Tuning an antibody Fv against a PRC-barrel protein

A strand glutamate, ringed by the second heavy-chain loop of the starting antibody, marked the site on the target, a PRC-barrel domain-containing protein from Flavobacterium. Nothing here was made or measured: all structures and binding effects were computed.

Target sequence: MKLDKTKIIYEKWEQLSNKKVKLLLKDGSEKIGNIESFTHGTNSFIEYWILNKTNKPFNLLIEDGEWIKSSDLLEIYFYEDHSIIIL

Starting Fv: VH: QVQLKESGPGLVAPSQSLSITCTVSGFSIDPRSGNWVRQPPEKGLEWLGMIKGMGRTYYNSALKSRLSITKDNSKSQVFLKMNSLQTDDTARYYCAMNPSLDKKYYWGQGTLVTVSA VL: NIMMTQSPSSLAVSAGEKVTMSCKSSQSLYDDDYDKNLLAWYQQKPGQSPKLLIYWASDRYSGVPDRFTGSGSGTDFTLTINSVQTEDLAVYYCHQAYDGSTFGGGTKLEIK

A model of the two together, with the target as the first chain:
């Protein structure tokens, strides 16, 4: 049974004052921004992470940012405390 | 089966604070961004602010000093607090929830708040 | 702070006619990172809550009839109703979502 790290990460985020992260994806790409929203999944607490890549208040109305699927994600680096969580 | 219902005081005296609750049923509010928008009688829409799913808030810069938006995920509620009310704060106050996977944007019916001595 | 100016403030047309209304922003609403113009149009019928019609300047929200078309980019945006129906009686608001949110003053559409 695979551990659901997305719930653990969600609980860590509630404790952070700054949600800025660097995401390393399985295809080798990196994305930087603030995770401001998410979606629930059937098999994980978070299925999609919703990333605001800008430095401003942002409201796409329909997507709320760039949607990144948990299954495409290798690693999250947290800028506030320099910690890394591997998914 | 989805409902957003604003509940507020109706009538408020000037200089007092306003508290409005948006109660949501039919989906989890945890991941969604919530907005507050008001509309004075026979006037246009004014966005007040929002709270993102992860708790970050953004406010209308003209009103920021008087506003606080919070939420309680376990009660499925989003809250608006506005201080130092004046008569020109009389308006219908709406909550609205941004889409999630369902691609649906929901508005409440709004609640009328009258600021009068 | 981004200002949104709508024109005209009101207009009246007969059913079946084409309607065009304008929305202008004080700065560009184009976002490089998302390749989108962060402009939306809302419809508010008498006694009802606002309803989203168009997002990203030109994309129709689910269930919005084809007669509603959004266009424009940068600072200049247009909502067009190609063949107005009687149920289109409403106030139409543009809305920037680039930096916070700002609604325009609205365009009231009446049907003769």
């Amino acid at each position: 049974m695979k551990l659901d790290k997305t719930k653990i990460i969600y609980e860590k985020w509630e404790q952070l004052s700054n949600k800025k992260v660097k995401l390393l994806l399985k295809d080798g790409s990196e994305k930087i921004g603030n995770i401001e929203s998410f979606t629930h999944g059937t098999n994980s607490f978070i299925e999609y992470w919703i990333l605001n890549k800008t430095n401003k208040p942002f409201n796409l109305l329909i997507e709320d940012g760039e949607w990144i699927k948990s299954s495409d994600l290798l690693e999250i680096y947290f800028y506030e405390d320099h910690s890394i969580i591997i998914l | 089966q989805v409902q957003l219902k604003e509940s507020g005081p109706g009538l408020v005296a000037p200089s007092q604070s306003l508290s409005i609750t948006c109660t949501v049923s039919g989906f989890s509010i945890d991941p969604r961004s919530g907005n507050w928008v008001r509309q004075p009688p026979e006037k246009g829409l004014e966005w007040l602010g929002m709270i993102k799913g992860m708790g970050r808030t953004y406010y209308n810069s003209a009103l920021k000093s008087r506003l606080s938006i919070t939420k309680d995920n376990s009660k499925s509620q989003v809250f608006l607090k506005m201080n130092s009310l004046q008569t020109d704060d009389t308006a219908r106050y709406y909550c609205a929830m941004n889409p999630s996977l369902d691609k649906k944007y929901y508005w409440g019916q709004g609640t009328l708040v009258t600021v009068s001595a | 702070n981004i200002m949104m100016t709508q024109s005209p403030s009101s207009l009246a047309v007969s059913a079946g006619e084409k309607v065009t209304m304008s929305c202008k922003s004080s700065q560009s609403l184009y976002d490089d990172d998302y390749d989108k113009n962060l402009l939306a149009w809302y419809q508010q019928k008498p006694g009802q809550s606002p309803k989203l019609l168009i997002y990203w300047a030109s994309d129709r929200y689910s269930g919005v009839p084809d007669r509603f078309t959004g266009s424009g980019s940068g600072t200049d945006f247009t909502l067009t109703i190609n063949s107005v129906q009687t149920e289109d009686l409403a106030v139409y608001y543009c809305h920037q979502a680039y930096d916070g949110s700002t609604f325009g003053g609205g365009t009231k559409l009446e049907i003769k």

Numbering ran sequentially along each chain. Antibody residues are labelled heavy or light; unlabelled residues belong to the target. Beside the glutamate, Glu36, lay helical Tyr10 and Trp13 and a loop running from Thr54 to Asp64. The starting Fv served as the current lead until bettered.

Step 1. Light p.Leu38Phe replaced a leucine resting on Phe58. The model expected binding to hold roughly level, and the replacement was not kept. The ring touched the same residue, suggesting that either hydrophobic side chain sufficed.

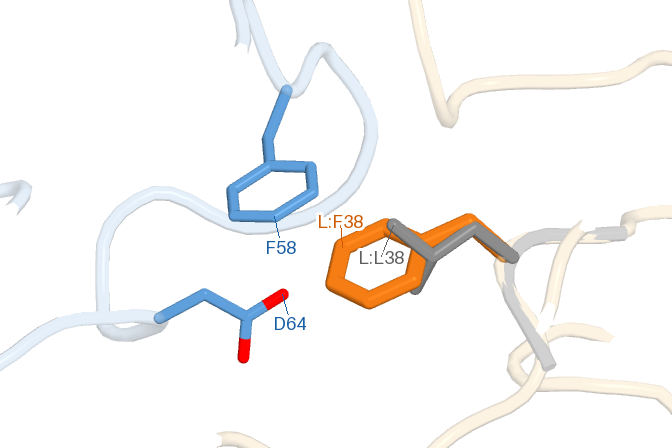
Light p.Leu38Phe near Phe58 and Asp64, with the old side chain gray, the new orange and target residues blue. Each close-up shows one of several predicted models, with close polar atoms joined by dashes; the discussion ignores those that don't recur across predictions.

Step 2. Heavy p.Ser100Lys + p.Leu101Val accompanied light p.Tyr34Asp. The serine grazed Phe38, Thr39 and Trp67; the leucine touched Thr39, Tyr48 and Trp67; the tyrosine lay against Phe58 and hydrogen-bonded to target backbone. The variant was predicted to bind far less tightly. No reliable pose emerged, so the contacts offered no explanation.

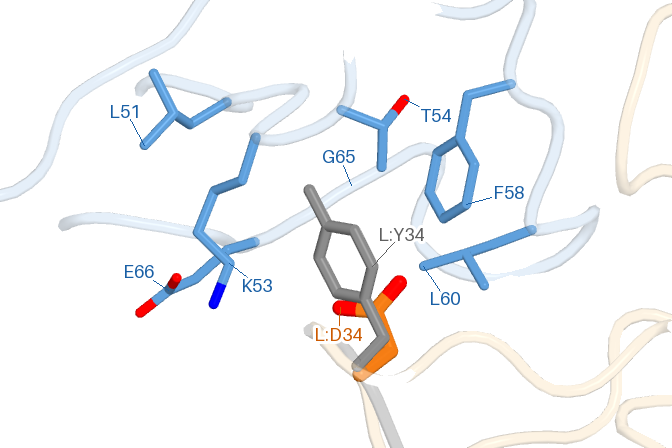
Light p.Tyr34Asp near Leu51, Lys53, Thr54 and Phe58.

Step 3. Heavy p.Met54Leu joined light p.Asp35Gly + p.Ser101Gly. The methionine nestled among Tyr10, Trp13 and Ile35 through Phe38, the aspartate made no lasting contact, and the serine brushed Asn59. The variant showed improved predicted binding and became the current lead. Leucine preserved the methionine's contacts, the glycines added none, and heavy Asn35 and Trp47 reached Leu60. Better seating of that target loop possibly helped, but no replacement could be credited alone.

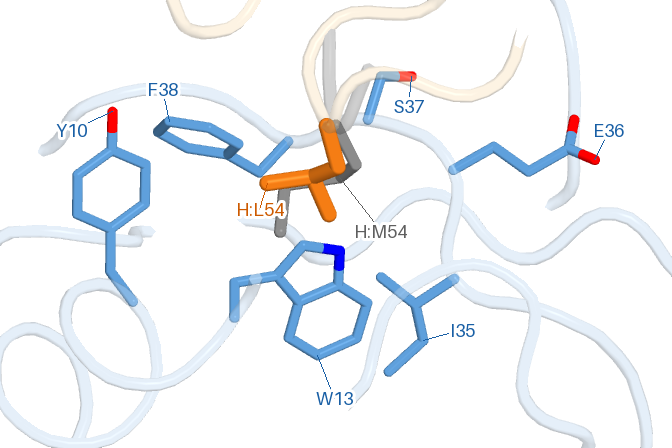
Heavy p.Met54Leu among Tyr10, Trp13, Ile35 and Phe38.

Step 4. Heavy p.Pro99Trp replaced a CDR-H3 proline touching Ile62. Under this replacement, predicted affinity moved upward, and it was carried forward. Tryptophan lay against Thr39 and hydrogen-bonded to the Phe38 backbone. Its indole probably suited this strand by combining a broad surface with a hydrogen-bond donor.

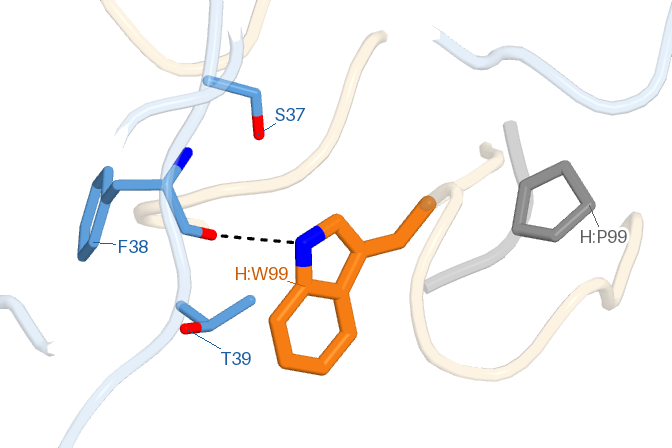
Heavy p.Pro99Trp beside Ser37, Phe38 and Thr39.

Step 5. Light p.Leu39Ile + p.Tyr61Asp + p.Tyr98Leu altered residues that respectively grazed Leu61, covered Ile62 and leaned on Lys56. In predicted binding, the variant was severely impaired and was discarded. The isoleucine and aspartate made no steady contact, and the new leucine only skimmed Lys56 and Pro57. Losing aromatic cover over the target loop was a plausible cause.

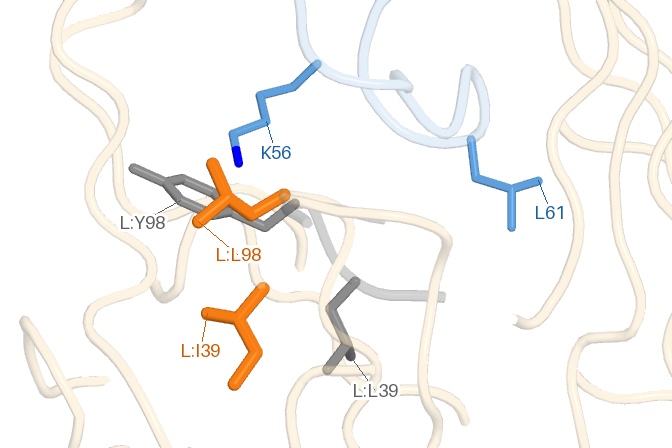
Light p.Tyr98Leu + p.Leu39Ile near Lys56 and Leu61.

Step 6. Light p.Ala40Glu replaced an alanine just within reach of Leu60 and Leu61. Swapped into the current lead, it sharply impaired modelled binding and was dropped. Glutamate made only glancing contacts, while heavy Asn35, Val37 and Trp47 all lost Leu60. A larger, charged side chain probably disturbed this leucine's hydrophobic seat between the chains.

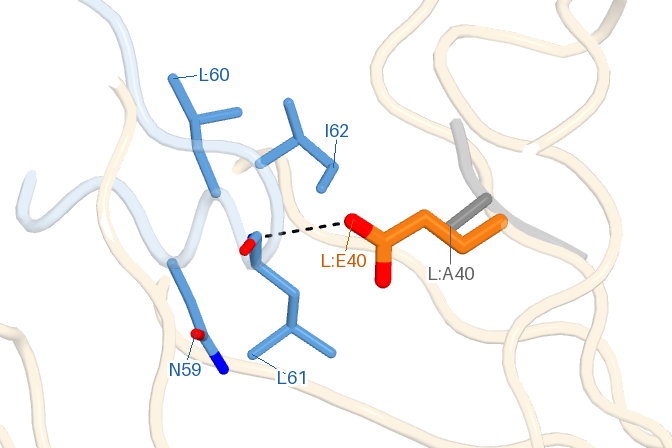
Light p.Ala40Glu near Asn59, Leu60, Leu61 and Ile62.

Step 7. Heavy p.Asp30Gly + p.Tyr105Lys came with light p.Leu39Ala. The aspartate hydrogen-bonded to Tyr10, the tyrosine touched Leu60 and Leu61 and bonded to their backbone, and the leucine grazed Leu61. The model expected binding to fall steeply, so the current lead stood. All three new residues merely brushed the target. Charge beside the target leucines may have hurt, as may the lost Tyr10 bond.

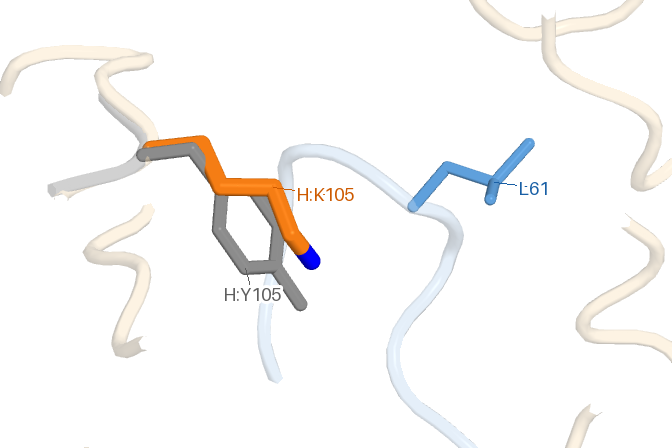
Heavy p.Tyr105Lys near Leu61.

Step 8. Heavy p.Ser33Gly + p.Tyr58Ile + p.Tyr105Glu replaced a serine bonded to Glu63, a tyrosine bonded to Glu36 and touching Lys56 and Pro57, and the tyrosine beside Leu60 and Leu61. The variant was expected to bind far less tightly and was rejected. The pose shifted: glycine lost contact, isoleucine kept only Pro57, and glutamate met Leu61 and the Ile62 backbone. Leu60 again lost heavy-chain neighbours, a possible cause.

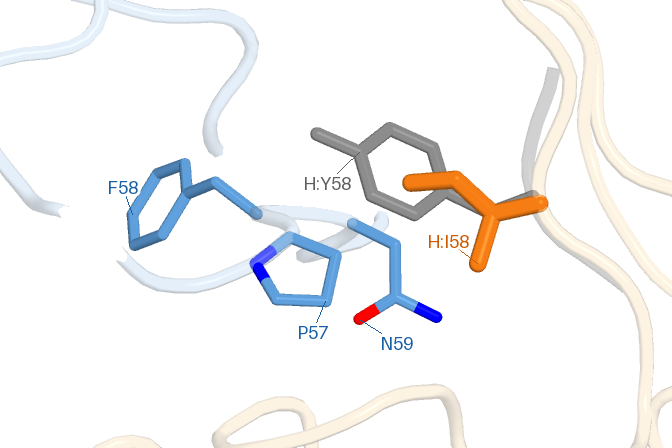
Heavy p.Tyr58Ile near Pro57, Phe58 and Asn59.

Step 9. Heavy p.Leu101Gly + p.Tyr105Val joined light p.Leu38Phe. The heavy leucine touched Thr39 and Trp67, the tyrosine Leu60 and Leu61, and the light leucine Lys56, Phe58 and Leu61. The variant showed improved predicted binding and became the current lead. Glycine and valine scarcely reached the target and phenylalanine kept Lys56 and Phe58, but heavy Asn98 gained hydrogen bonds to the backbone of Phe58, Leu60 and Leu61. Smaller, uncharged neighbours perhaps let it approach, though neither heavy replacement was tried alone.

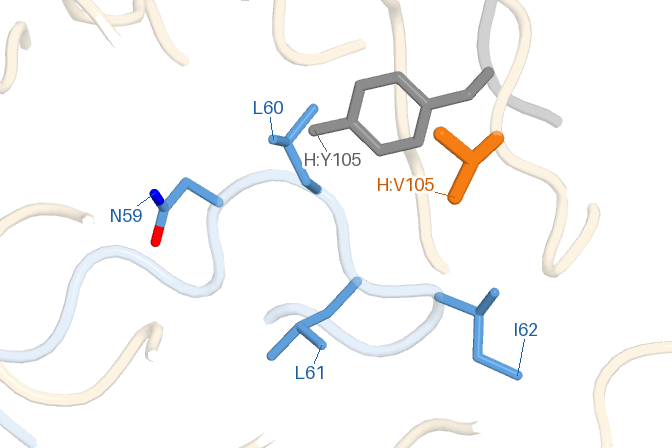
Heavy p.Tyr105Val near Asn59, Leu60, Leu61 and Ile62.

Step 10. Heavy p.Leu54Lys + p.Lys104Arg accompanied light p.Asp31Glu. The leucine occupied the patch around Trp13, the lysine grazed Ile62, and the aspartate paired with Lys56. Under these replacements, predicted affinity moved far downward, and none was kept. Arginine still grazed Ile62 and glutamate retained the salt bridge. The new lysine paired with Glu14 but lost Tyr10, Ile35 and Ser37, suggesting that an ion pair could not replace hydrophobic packing.

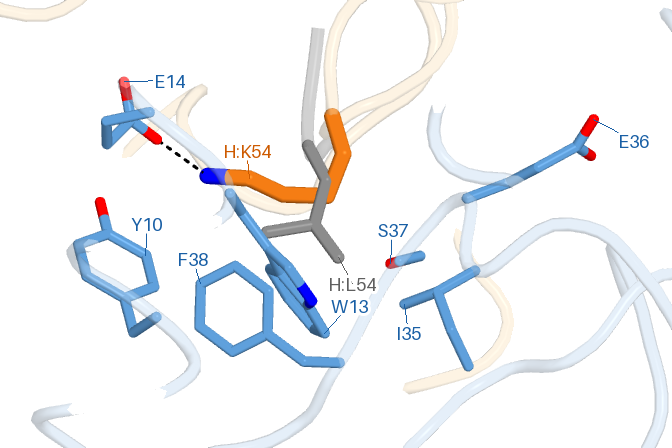
Heavy p.Leu54Lys among Tyr10, Trp13, Glu14 and Phe38.

Step 11. Heavy p.Asp30Tyr + p.Arg56Tyr came with light p.Tyr55Phe. The aspartate skimmed Tyr10 and Phe38, the arginine bonded to Asn34 and paired with Glu36, and the light tyrosine touched Ile62. In modelled binding, the variant was greatly impaired and was set aside. Heavy Tyr30 gained aromatic neighbours and phenylalanine kept Ile62, but heavy Tyr56 touched only Asn18. Losing the Glu36 salt bridge, along with heavy Gly53's backbone bond there, probably outweighed the added packing.

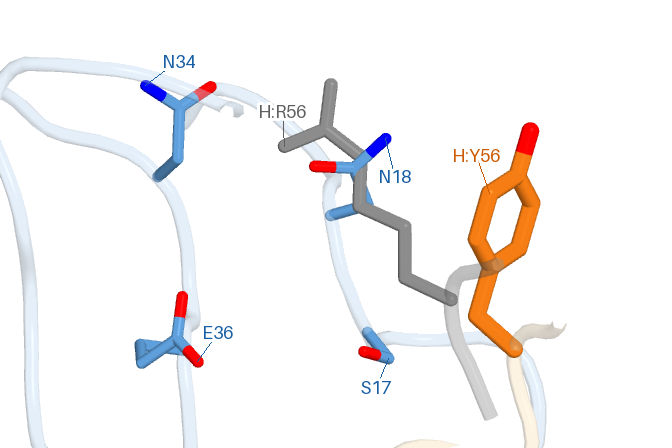
Heavy p.Arg56Tyr near Asn18, Asn34 and Glu36.

Step 12. Heavy p.Asp30Asn + p.Lys103Ser joined light p.Tyr98Leu. The aspartate lay near Tyr10 and Phe38, the lysine on Ile62, and the tyrosine on Lys56. Swapped into the current lead, the set greatly weakened predicted binding and was abandoned. Asparagine reached Thr39 and the His40 backbone, serine only grazed Ile62, and leucine kept Lys56. The pose shifted and heavy Asn35 and Trp47 lost Leu60, which may explain the decline.

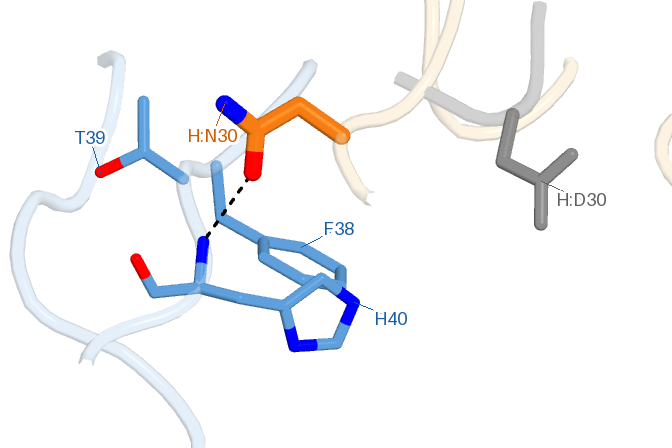
Heavy p.Asp30Asn near Phe38, Thr39 and His40.

Step 13. Heavy p.Trp99Phe replaced the indole that touched Thr39 and bonded to Ser37 and the Phe38 backbone. The model expected binding to fall sharply, and tryptophan stayed. Phenylalanine, which has no side-chain donor, settled against Ile50 and Trp67 instead. Aromatic bulk alone was apparently insufficient.

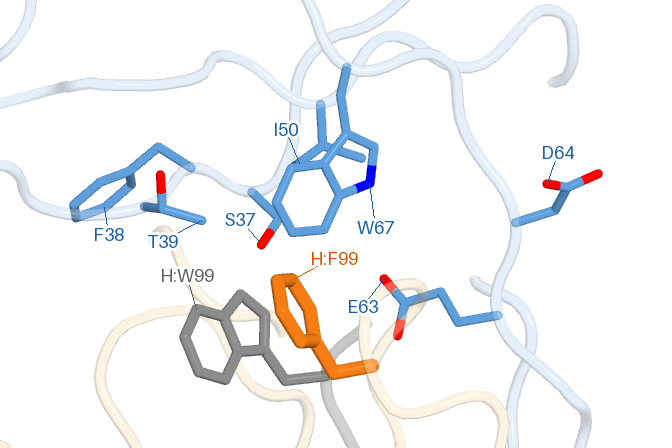
Heavy p.Trp99Phe near Ser37, Phe38, Ile50 and Trp67.

Step 14. Heavy p.Trp99Ile + p.Ser100Lys accompanied light p.Phe38Ser. The tryptophan held Ser37 through Thr39, the serine bonded to Asp64 and Trp67, and the phenylalanine covered Lys56 and Phe58. The variant was predicted to bind far less tightly and was discarded. Isoleucine had no stable contact, lysine just reached Trp67, and the new serine skimmed Phe58. Any of these losses could have contributed.

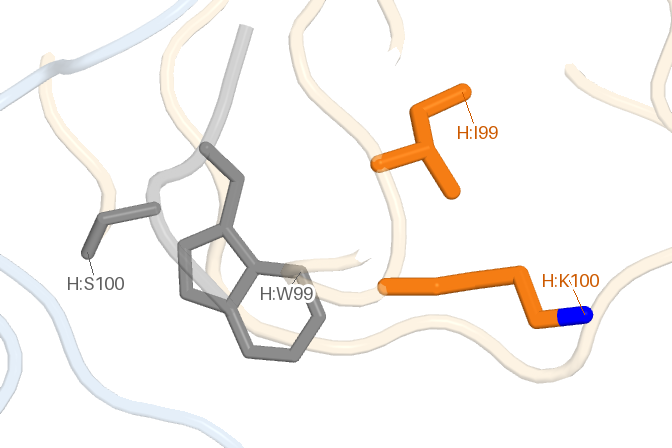
Heavy p.Ser100Lys + p.Trp99Ile, with no target residue close enough to draw.

Step 15. Heavy p.Asn98Gly + p.Trp99Pro + p.Val105Leu replaced the asparagine bonded to the target loop's backbone, the tryptophan on the strand, and the valine grazing Leu60 through Ile62. The variant showed reduced predicted binding and was not retained. Glycine lost contact, proline returned to Ile62, and leucine touched Leu60. That packing seemingly did not repay the missing hydrogen bonds.

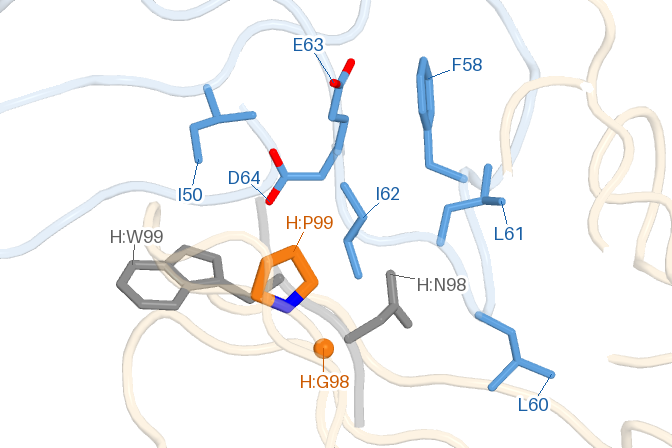
Heavy p.Trp99Pro + p.Asn98Gly near Phe58, Leu60, Leu61 and Ile62.

Step 16. Heavy p.Met50Phe replaced a methionine lying against Pro57 and Asn59. Under this replacement, predicted affinity moved far downward, so methionine stayed. Phenylalanine kept both contacts, but heavy Gly53 lost its bond to Glu36 and heavy Leu54 its bond to Trp13. The rigid ring probably displaced CDR-H2.

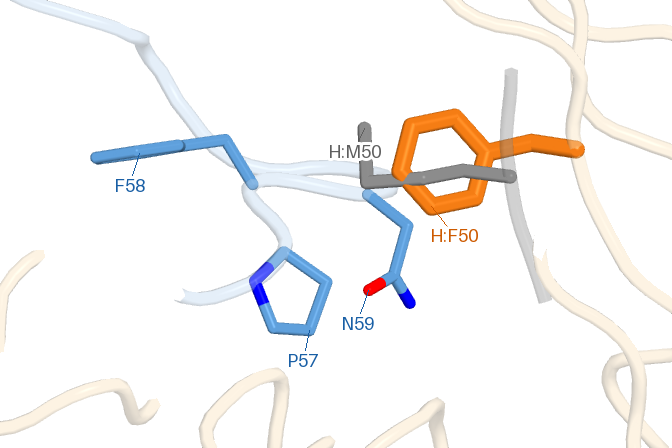
Heavy p.Met50Phe near Pro57, Phe58 and Asn59.

The best design came from step 9 and carried heavy p.Met54Leu + p.Pro99Trp + p.Leu101Gly + p.Tyr105Val and light p.Asp35Gly + p.Leu38Phe + p.Ser101Gly. It was predicted to bind far better than the starting Fv, through a confidently modelled interface.

Final Fv: VH: QVQLKESGPGLVAPSQSLSITCTVSGFSIDPRSGNWVRQPPEKGLEWLGMIKGLGRTYYNSALKSRLSITKDNSKSQVFLKMNSLQTDDTARYYCAMNWSGDKKVYWGQGTLVTVSA VL: NIMMTQSPSSLAVSAGEKVTMSCKSSQSLYDDDYGKNFLAWYQQKPGQSPKLLIYWASDRYSGVPDRFTGSGSGTDFTLTINSVQTEDLAVYYCHQAYDGGTFGGGTKLEIK

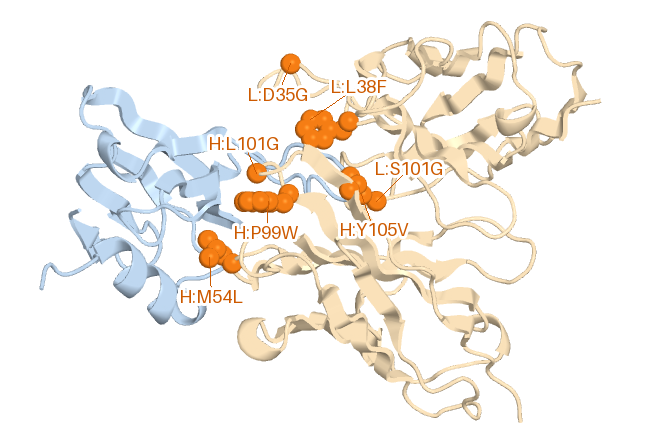
The final complex, with the target pale blue, the binder pale orange and side chains differing from the start as orange spheres.

Along the target strand, the predictions favored heavy Lys52, Arg56 and Tyr58 around Glu36, a hydrophobic side chain at heavy 54 beside Tyr10 and Trp13, and tryptophan at heavy 99 bonding to Ser37 and Phe38. Along the target loop, they favored Leu60 seated between the chains, heavy Asn98 bonding to the backbone, flexible methionine at heavy 50, and leucine or phenylalanine at light 38 against Phe58. The best design also retained heavy Ser100 by Asp64 and Trp67, light Asp31 and Tyr98 by Lys56, and light Tyr34 and Tyr61 on Phe58 and Ile62, respectively.

The clearest replacements to avoid, each predicted to be harmful alone, were glutamate at light 40 and phenylalanine at heavy 50 or 99. Charge at heavy 54 or 105 and lysine at heavy 100 were also disfavored, although only in combinations.